Client: My target is a Knr4/Smi1-like domain-containing protein from Curtobacterium: MTVVLTVGELLAAFRPVAEQMLRPDEFHTARFWIAPIHAWDDDRDEDALAEDQDALVWDLCGEAGSSSTLGVAIYDDERQLLGALASDLQDFIAESTFAWGELRPIPPLGA

My starting nanobody is: QVQLVESGGGLVQPGRSLRLSCAASGYSIRRGIAAWYRQAPGKQRELVASILSGGITYYADSVKGRFTISRDNGKNTVYLQMNSLKPEDTAVYYCNVNLNRYWGQGTQVTVSS

Backbone model:
Amino acid sequence: MTVVLTVGELLAAFRPVAEQMLRPDEFHTARFWIAPIHAWDDDRDEDALAEDQDALVWDLCGEAGSSSTLGVAIYDDERQLLGALASDLQDFIAESTFAWGELRPIPPLGA
Amino acid sequence: QVQLVESGGGLVQPGRSLRLSCAASGYSIRRGIAAWYRQAPGKQRELVASILSGGITYYADSVKGRFTISRDNGKNTVYLQMNSLKPEDTAVYYCNVNLNRYWGQGTQVTVSS
């Protein structure tokens, strides 16, 4: 395990990625949070460390979904984690009511 | 016009099995978060099992190893297979999708000798 992020750091890193994958009207009302998989409405304190059994959860245009569990133990760096989260968001959007069938490209993840 | 129709509850003896179904219409469960909750008389509603967008599952400790949540995307239905039922599993079971947004009416499960 080499990726160690607080909840706040992860959300701050992912927000620009999500903004590029969503239309402005979709992003304006979007909510993203980190929650343990046993308590989806129990968002983690931003100062807490993100944990393997947490997931990135979202509410987009009235449709809720999530990433897989963070599983941070299998990622070597933040870019790989963000890529996995972005892939889960891409799949969600493509099967959503608001964007059915649209494959939203994942932007470049960092330098 | 989202509707969730739960079925499969009933009265059973300890050690038996039941399979609950939650058929959704007006909402696709394919990539959504789905869950089963239960509420016994005089107790707060508790999460029993959930299934994430990618298919990862969670179970409360009290049911782990005995209950299995699954979904059939072709039937737009979420299931709860309940094996080795115990009297403490007696409750009204509620299907929940889209986090807290859509709920079924509940189905009673009673486990008694």

Where does it sit?

Consultant: Numbering each chain sequentially, the target's site spans strands and loops around Trp40 and Asp59 to Thr69, plus a helical face from Asp88 to Glu95. All structures and binding effects here are computed, not measured. Each variant is compared with the template, the best design so far.

Client: Could you advise me whether Ile56Gln weakens or strengthens the binder's grip?

Consultant: It is predicted to strengthen it. In CDR2, isoleucine only grazes the target's Ser68 and Thr69. Glutamine rests against Thr69 and hydrogen-bonds to its side chain and backbone, so an amide seems to suit this polar loop. The binder's Leu99 also gains contact with target Val57. This becomes the template.

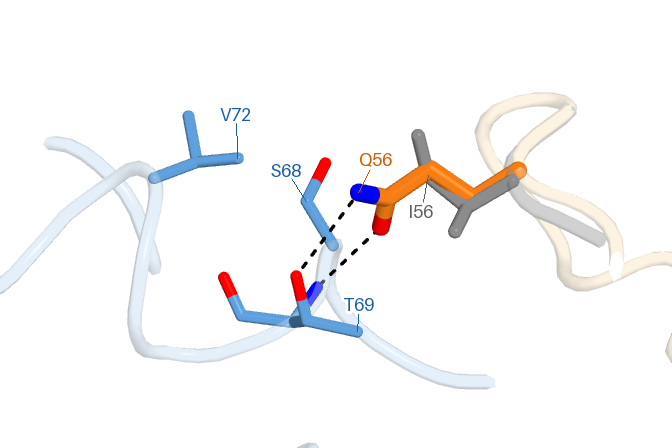
Ile56Gln, with the old side chain gray, the new one orange, and target Ser68, Thr69 and Val72 blue. In every panel, a dashed line is a polar contact in that particular model; the text goes by what most predictions agree on, which may be fewer bonds.

Client: Would the Ile33Val and Leu52Glu variant bind less well than the template?

Consultant: Yes, far less well, by prediction. Ile33 in CDR1 lies against the target's Trp40, Gly65 and Ser66, while Leu52 in CDR2 skims target Ile37, Ser66 and Ser67. The variant has no reliable placement. Trimming the packing or adding charge to an acidic site could each be responsible.

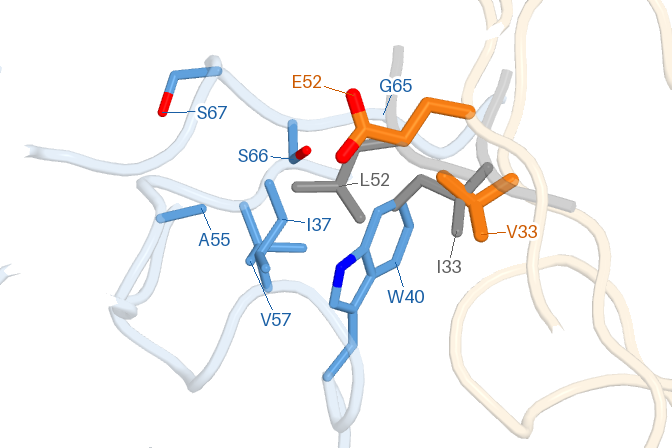
Ile33Val and Leu52Glu near target Ile37, Trp40, Gly65 and Ser66.

Client: Would Ser28Arg with Ser50Asp likely compromise the hold?

Consultant: Yes, severely, and the predicted binding mode becomes uncertain. Ser28 in CDR1 has no lasting contact, and Ser50 in CDR2 lightly meets the target's Ile37 and Trp40. A carboxylate may be unwelcome beside those hydrophobic residues, though neither swap is isolated.

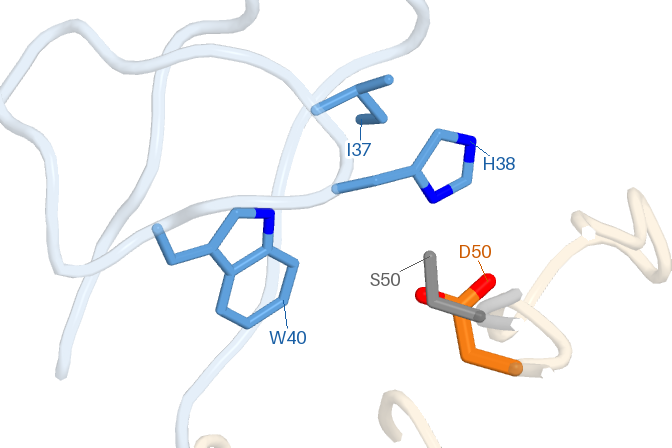
Ser50Asp beside target Ile37, His38 and Trp40.

Client: Does Asn98Gly with Leu99Met weaken binding?

Consultant: Yes, greatly in the model, leaving no dependable pose. In CDR3, Asn98 hydrogen-bonds to the target backbone at Gly62 and Ala64, and Leu99 nestles among target Trp33, Trp40, Val57 and Ala64. Glycine removes the amide and methionine changes the hydrophobic shape; either might matter.

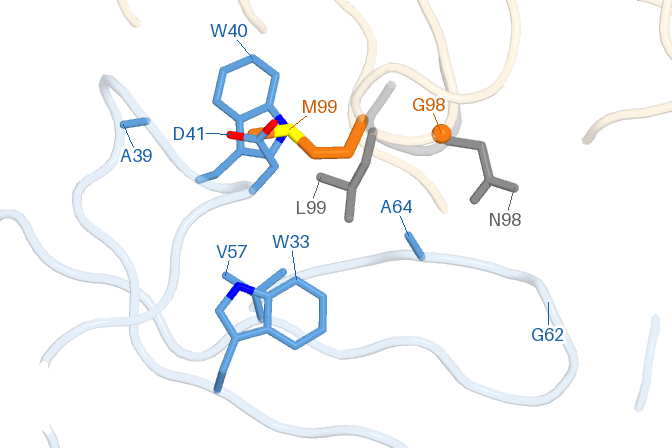
Asn98Gly and Leu99Met overlaid on the template's pose, near target Trp33, Trp40, Gly62 and Ala64.

Client: Is binding impaired by Arg30Asn?

Consultant: Yes, badly impaired, the prediction says. Arg30 in CDR1 leans on Glu95 of the target's helix, and with asparagine the binder finds no convincing position. That one contact hardly explains so large a loss.

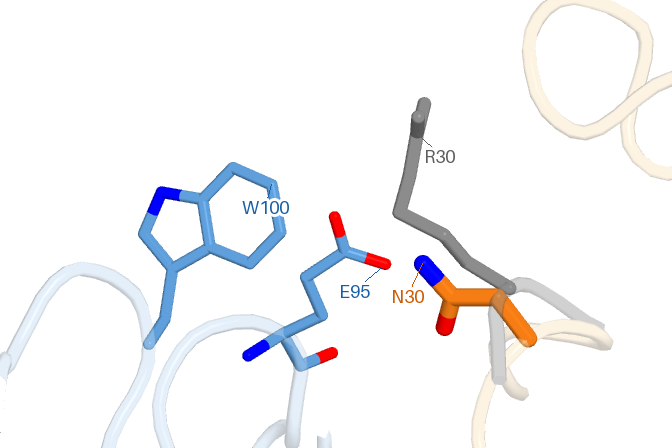
Arg30Asn overlaid on the template's pose, near target Glu95 and Trp100.

Client: Might the Ile33Leu and Ser53Met variant be expected to bind more poorly?

Consultant: Yes, much poorer binding is expected, with no trustworthy pose. Leucine moves the branch point of the side chain facing target Trp40. Methionine removes the hydroxyl with which Ser53, in CDR2, bonds to the backbone of target Ser66. The blame can't be divided.

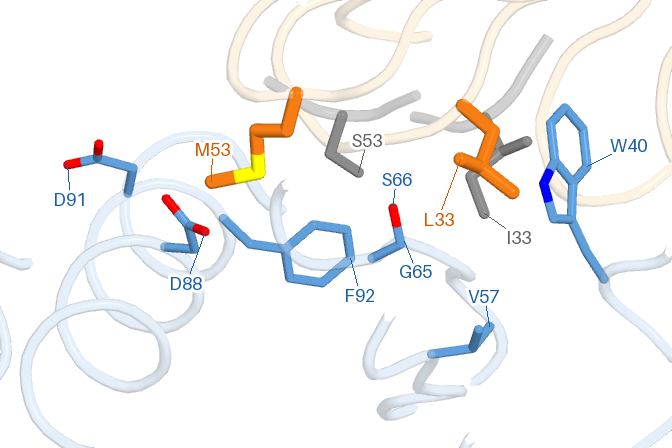
Ile33Leu and Ser53Met near target Trp40, Ser66 and Phe92.

Client: Does Ile33Leu with Ser53Arg loosen or tighten the grip?

Consultant: It loosens it sharply in the model, again without a settled pose. Arginine might seem suited to the target's acidic helix, but it replaces a small hydrogen-bonding serine with considerable bulk. Both variants share Leu33, so that swap alone could explain them.

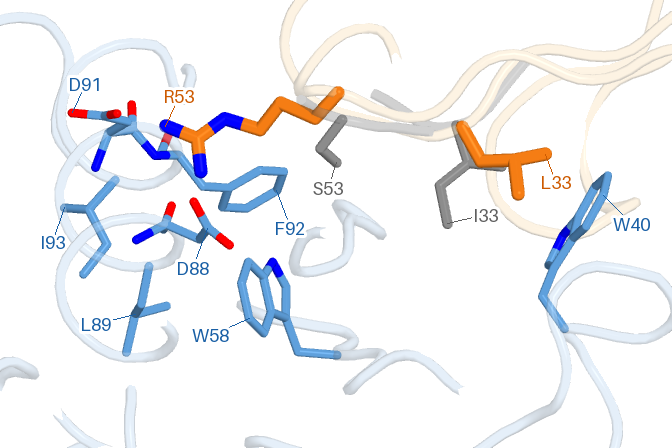
Ile33Leu and Ser53Arg overlaid on the template's pose, near target Trp40, Asp88 and Asp91.

Client: Would the Arg30Tyr variant bind less well than the template?

Consultant: Yes, it is predicted to bind far less well. A rigid ring replaces the flexible chain against target Glu95, and no clear binding mode emerges. It may fit poorly there, but the contacts don't establish why.

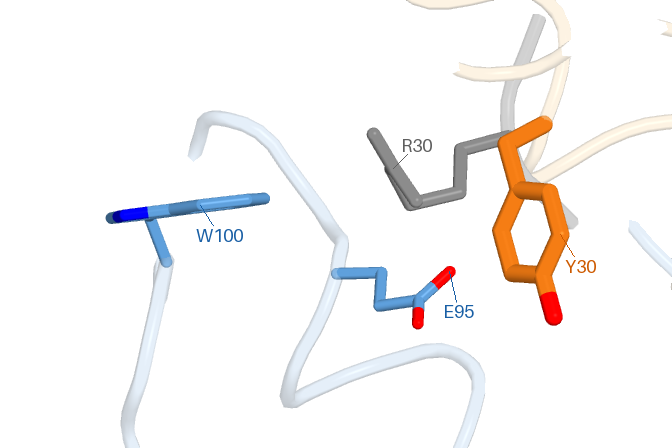
Arg30Tyr overlaid on the template's pose, near target Glu95 and Trp100.

Client: Would Arg31Ser with Gly32Ser likely compromise the hold?

Consultant: Yes, heavily, with the modelled placement left in doubt. In CDR1, Arg31 lies along the target's Asp91, Phe92 and Glu95, forming a salt bridge with Asp91, while Gly32 just brushes target Ala64. Losing arginine's reach and charge is a plausible cause, though the swaps come together.

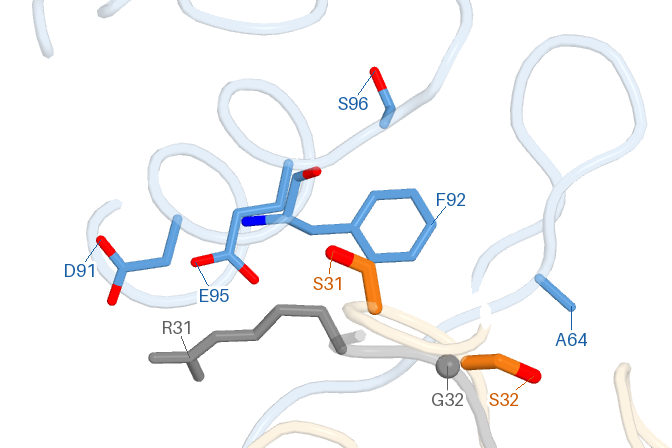
Arg31Ser and Gly32Ser overlaid on the template's pose, near target Ala64, Asp91, Phe92 and Glu95.

Client: Does Ile33Gln weaken binding?

Consultant: Yes, the predicted loss is large, and no firm pose remains. This swap stands alone, so position 33 itself is sensitive. A polar, flexible side chain probably can't reproduce isoleucine's fit against the target's Trp40, Gly65 and Ser66.

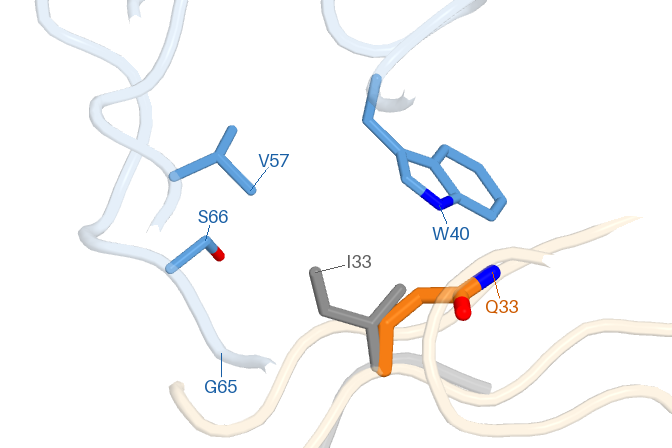
Ile33Gln overlaid on the template's pose, near target Trp40, Gly65 and Ser66.

Client: Is binding impaired by Tyr27Phe with Tyr58Ser?

Consultant: Yes, strongly, in a prediction that yields no secure placement. Tyr27 in CDR1 only grazes target Ala64, whereas Tyr58 in CDR2 covers target Ile37 and His38. I suspect losing that ring costs more than losing Tyr27's hydroxyl, but neither swap appears alone.

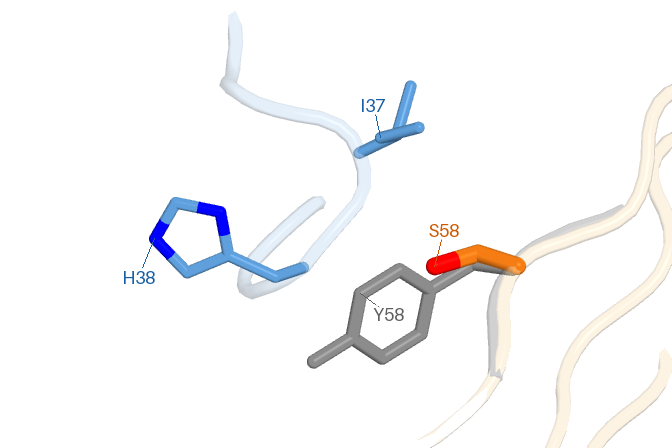
Tyr58Ser overlaid on the template's pose, beside target Ile37 and His38.

Client: Might the Gly32Ser and Leu52Gly variant be expected to bind more poorly?

Consultant: No, it is expected to bind better, and it becomes the template. Ser32 still just brushes target Ala64, and Gly52, like the leucine, makes only faint contact. The changes lie elsewhere: the binder's Ser50 gains a hydrogen bond to target Trp40, and the backbone of its Ser53 gains one to target Ser66. Its Gln56 trades the bonds to target Thr69 for one to the Ser67 backbone, and its Arg31 loses packing against target Asp91.

Removing leucine may let CDR2 settle closer, though the credit belongs to the pair. Since Ser32 is tolerated here, Arg31Ser looks the likelier cause of the earlier loss.

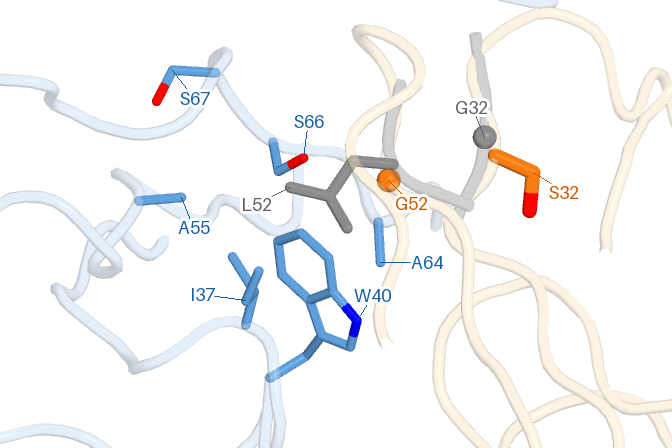
Gly32Ser and Leu52Gly near target Ile37, Trp40, Ala64 and Ser66.

Client: Could you advise me whether Ile33Met weakens or strengthens the grip?

Consultant: It weakens it greatly, by prediction, leaving the pose unresolved. Methionine is hydrophobic but longer and unbranched, so the target's surface at Trp40, Gly65 and Ser66 seems to need isoleucine's shape as well as its nonpolar character.

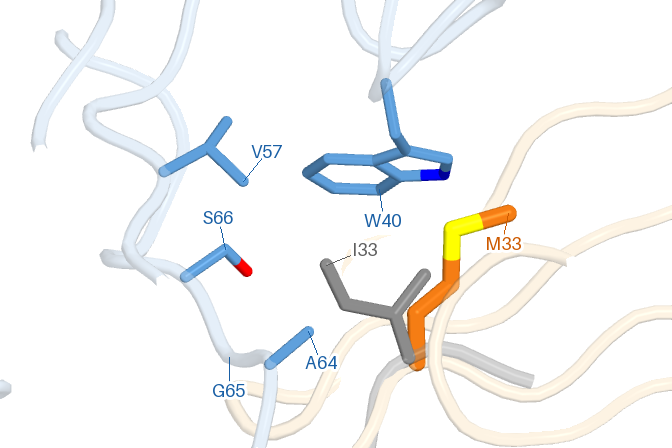
Ile33Met overlaid on the template's pose, near target Trp40, Gly65 and Ser66.

Client: Would the Arg30Ser and Gly54Asn variant bind less well than the template?

Consultant: No, it is predicted to bind better, and both swaps carry forward. Arg30, which in this template forms a salt bridge with target Glu95, gives way to a serine that hydrogen-bonds to it. In CDR2, Gly54 merely skims target Ser66, whereas asparagine bonds to target Ser68 and Asp88. Those new bonds may drive the gain, but Ser30 could contribute. Position 30 evidently needn't be positive in this setting.

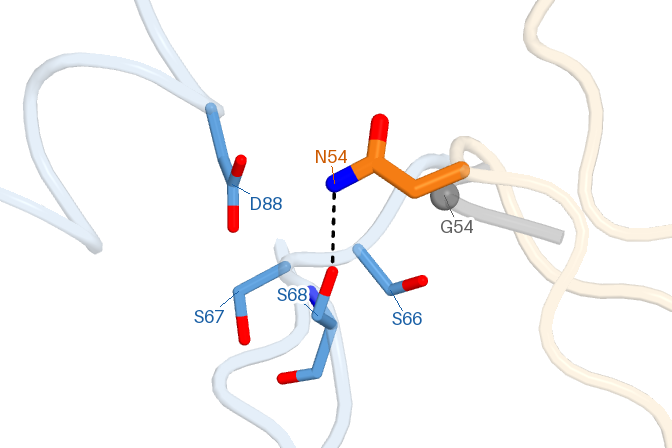
Gly54Asn near target Ser66, Ser67, Ser68 and Asp88.

Client: Would Ile33Arg with Arg101His likely compromise the hold?

Consultant: Yes, drastically, with no credible modelled pose. Arginine puts a long, charged chain where Ile33 fits against target Trp40 and Ala64 to Ser66. In CDR3, Arg101 rests on target Gly62 and forms a salt bridge with target Asp59, which a shorter, mostly neutral histidine is unlikely to keep. Either could suffice.

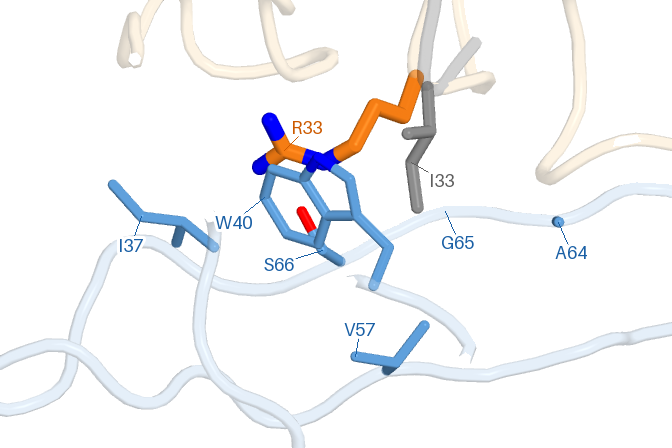
Ile33Arg overlaid on the template's pose, near target Trp40, Ala64, Gly65 and Ser66.

Client: Does Asn54Leu weaken binding?

Consultant: Yes, by a large predicted margin. Leucine sits against the target's Ser67, Ser68 and Asp88 but cannot make asparagine's hydrogen bonds, and the binder's Gln56 loses its packing on target Ser68. Similar size isn't enough: leucine probably covers polar groups without giving them partners.

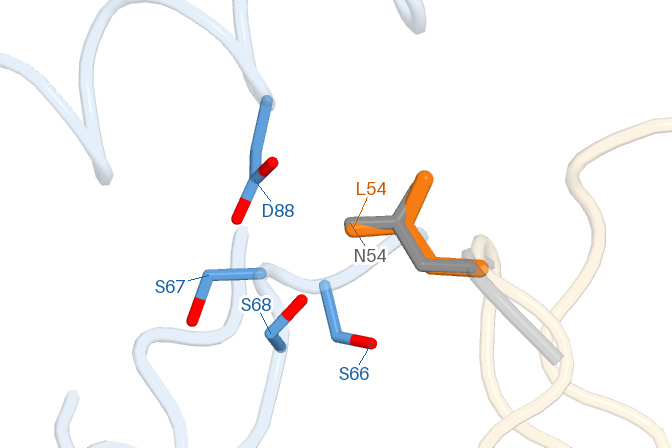
Asn54Leu near target Ser67, Ser68 and Asp88.

Client: Is binding impaired by Ile51Glu with Ser53Gly?

Consultant: Yes, the model shows it impaired. Position 51 in CDR2 only grazes target Trp40 with either residue. Ser53 nestles against target Ser66 with two hydrogen bonds, while glycine keeps no lasting contact. The binder's Asn54 also leaves target Ser68 and Asp88 for the Ser66 backbone. Ser53 may hold the loop in place, although Glu51 could disturb it too.

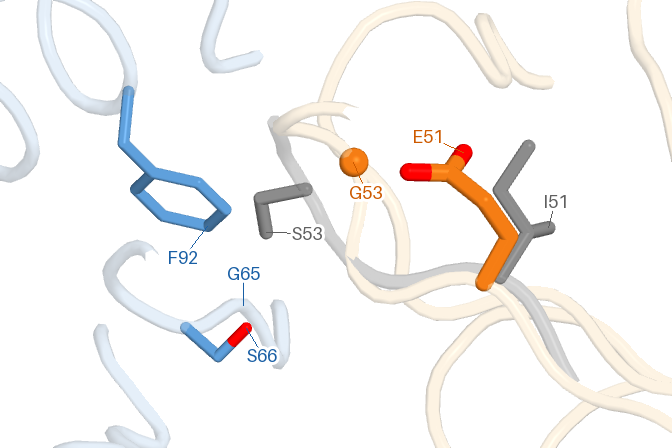
Ile51Glu and Ser53Gly near target Gly65, Ser66 and Phe92.

Client: Which design comes out best?

Consultant: The one carrying Arg30Ser, Gly32Ser, Leu52Gly, Gly54Asn and Ile56Gln. It is predicted to bind far better than the start, with a confidently modelled interface.

Its sequence is: QVQLVESGGGLVQPGRSLRLSCAASGYSISRSIAAWYRQAPGKQRELVASIGSNGQTYYADSVKGRFTISRDNGKNTVYLQMNSLKPEDTAVYYCNVNLNRYWGQGTQVTVSS

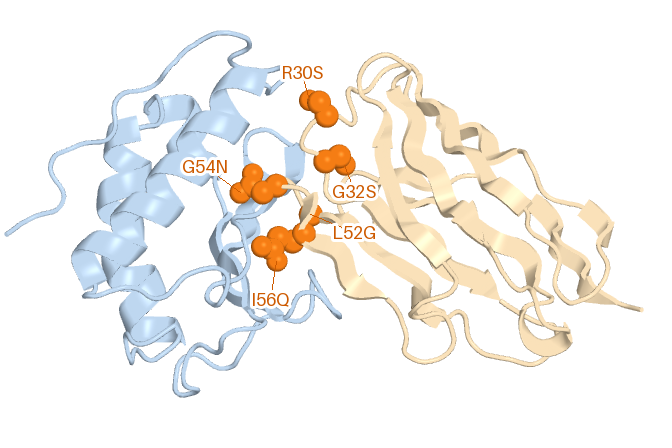
The final complex, with the target pale blue, the binder pale orange, and side chains that differ from the start as orange spheres.

Client: What does this target want from a binder?

Consultant: The predictions favor a closely fitted hydrophobic center, with the binder's Ile33 and Leu99 against target Trp40, and its Tyr58 and framework Leu47 against target His38. Around that, they favor neutral hydrogen-bonding side chains: Ser50 to target Trp40, Ser53 to target Ser66, Asn54 to target Ser68 and Asp88, and Asn98 to the target backbone. The binder's Gln56 lies along target Ser68 and Thr69, and glycine at 52 may give CDR2 room.

The target's acids are met by the binder's Arg31 and Ser30 at Glu95, Arg101 at Asp59, and Asn100 at Asp41. The support for most of these positions comes from contacts or paired swaps. The clearest warnings, from single swaps, are against glutamine or methionine at 33, asparagine or tyrosine at 30, and leucine at 54.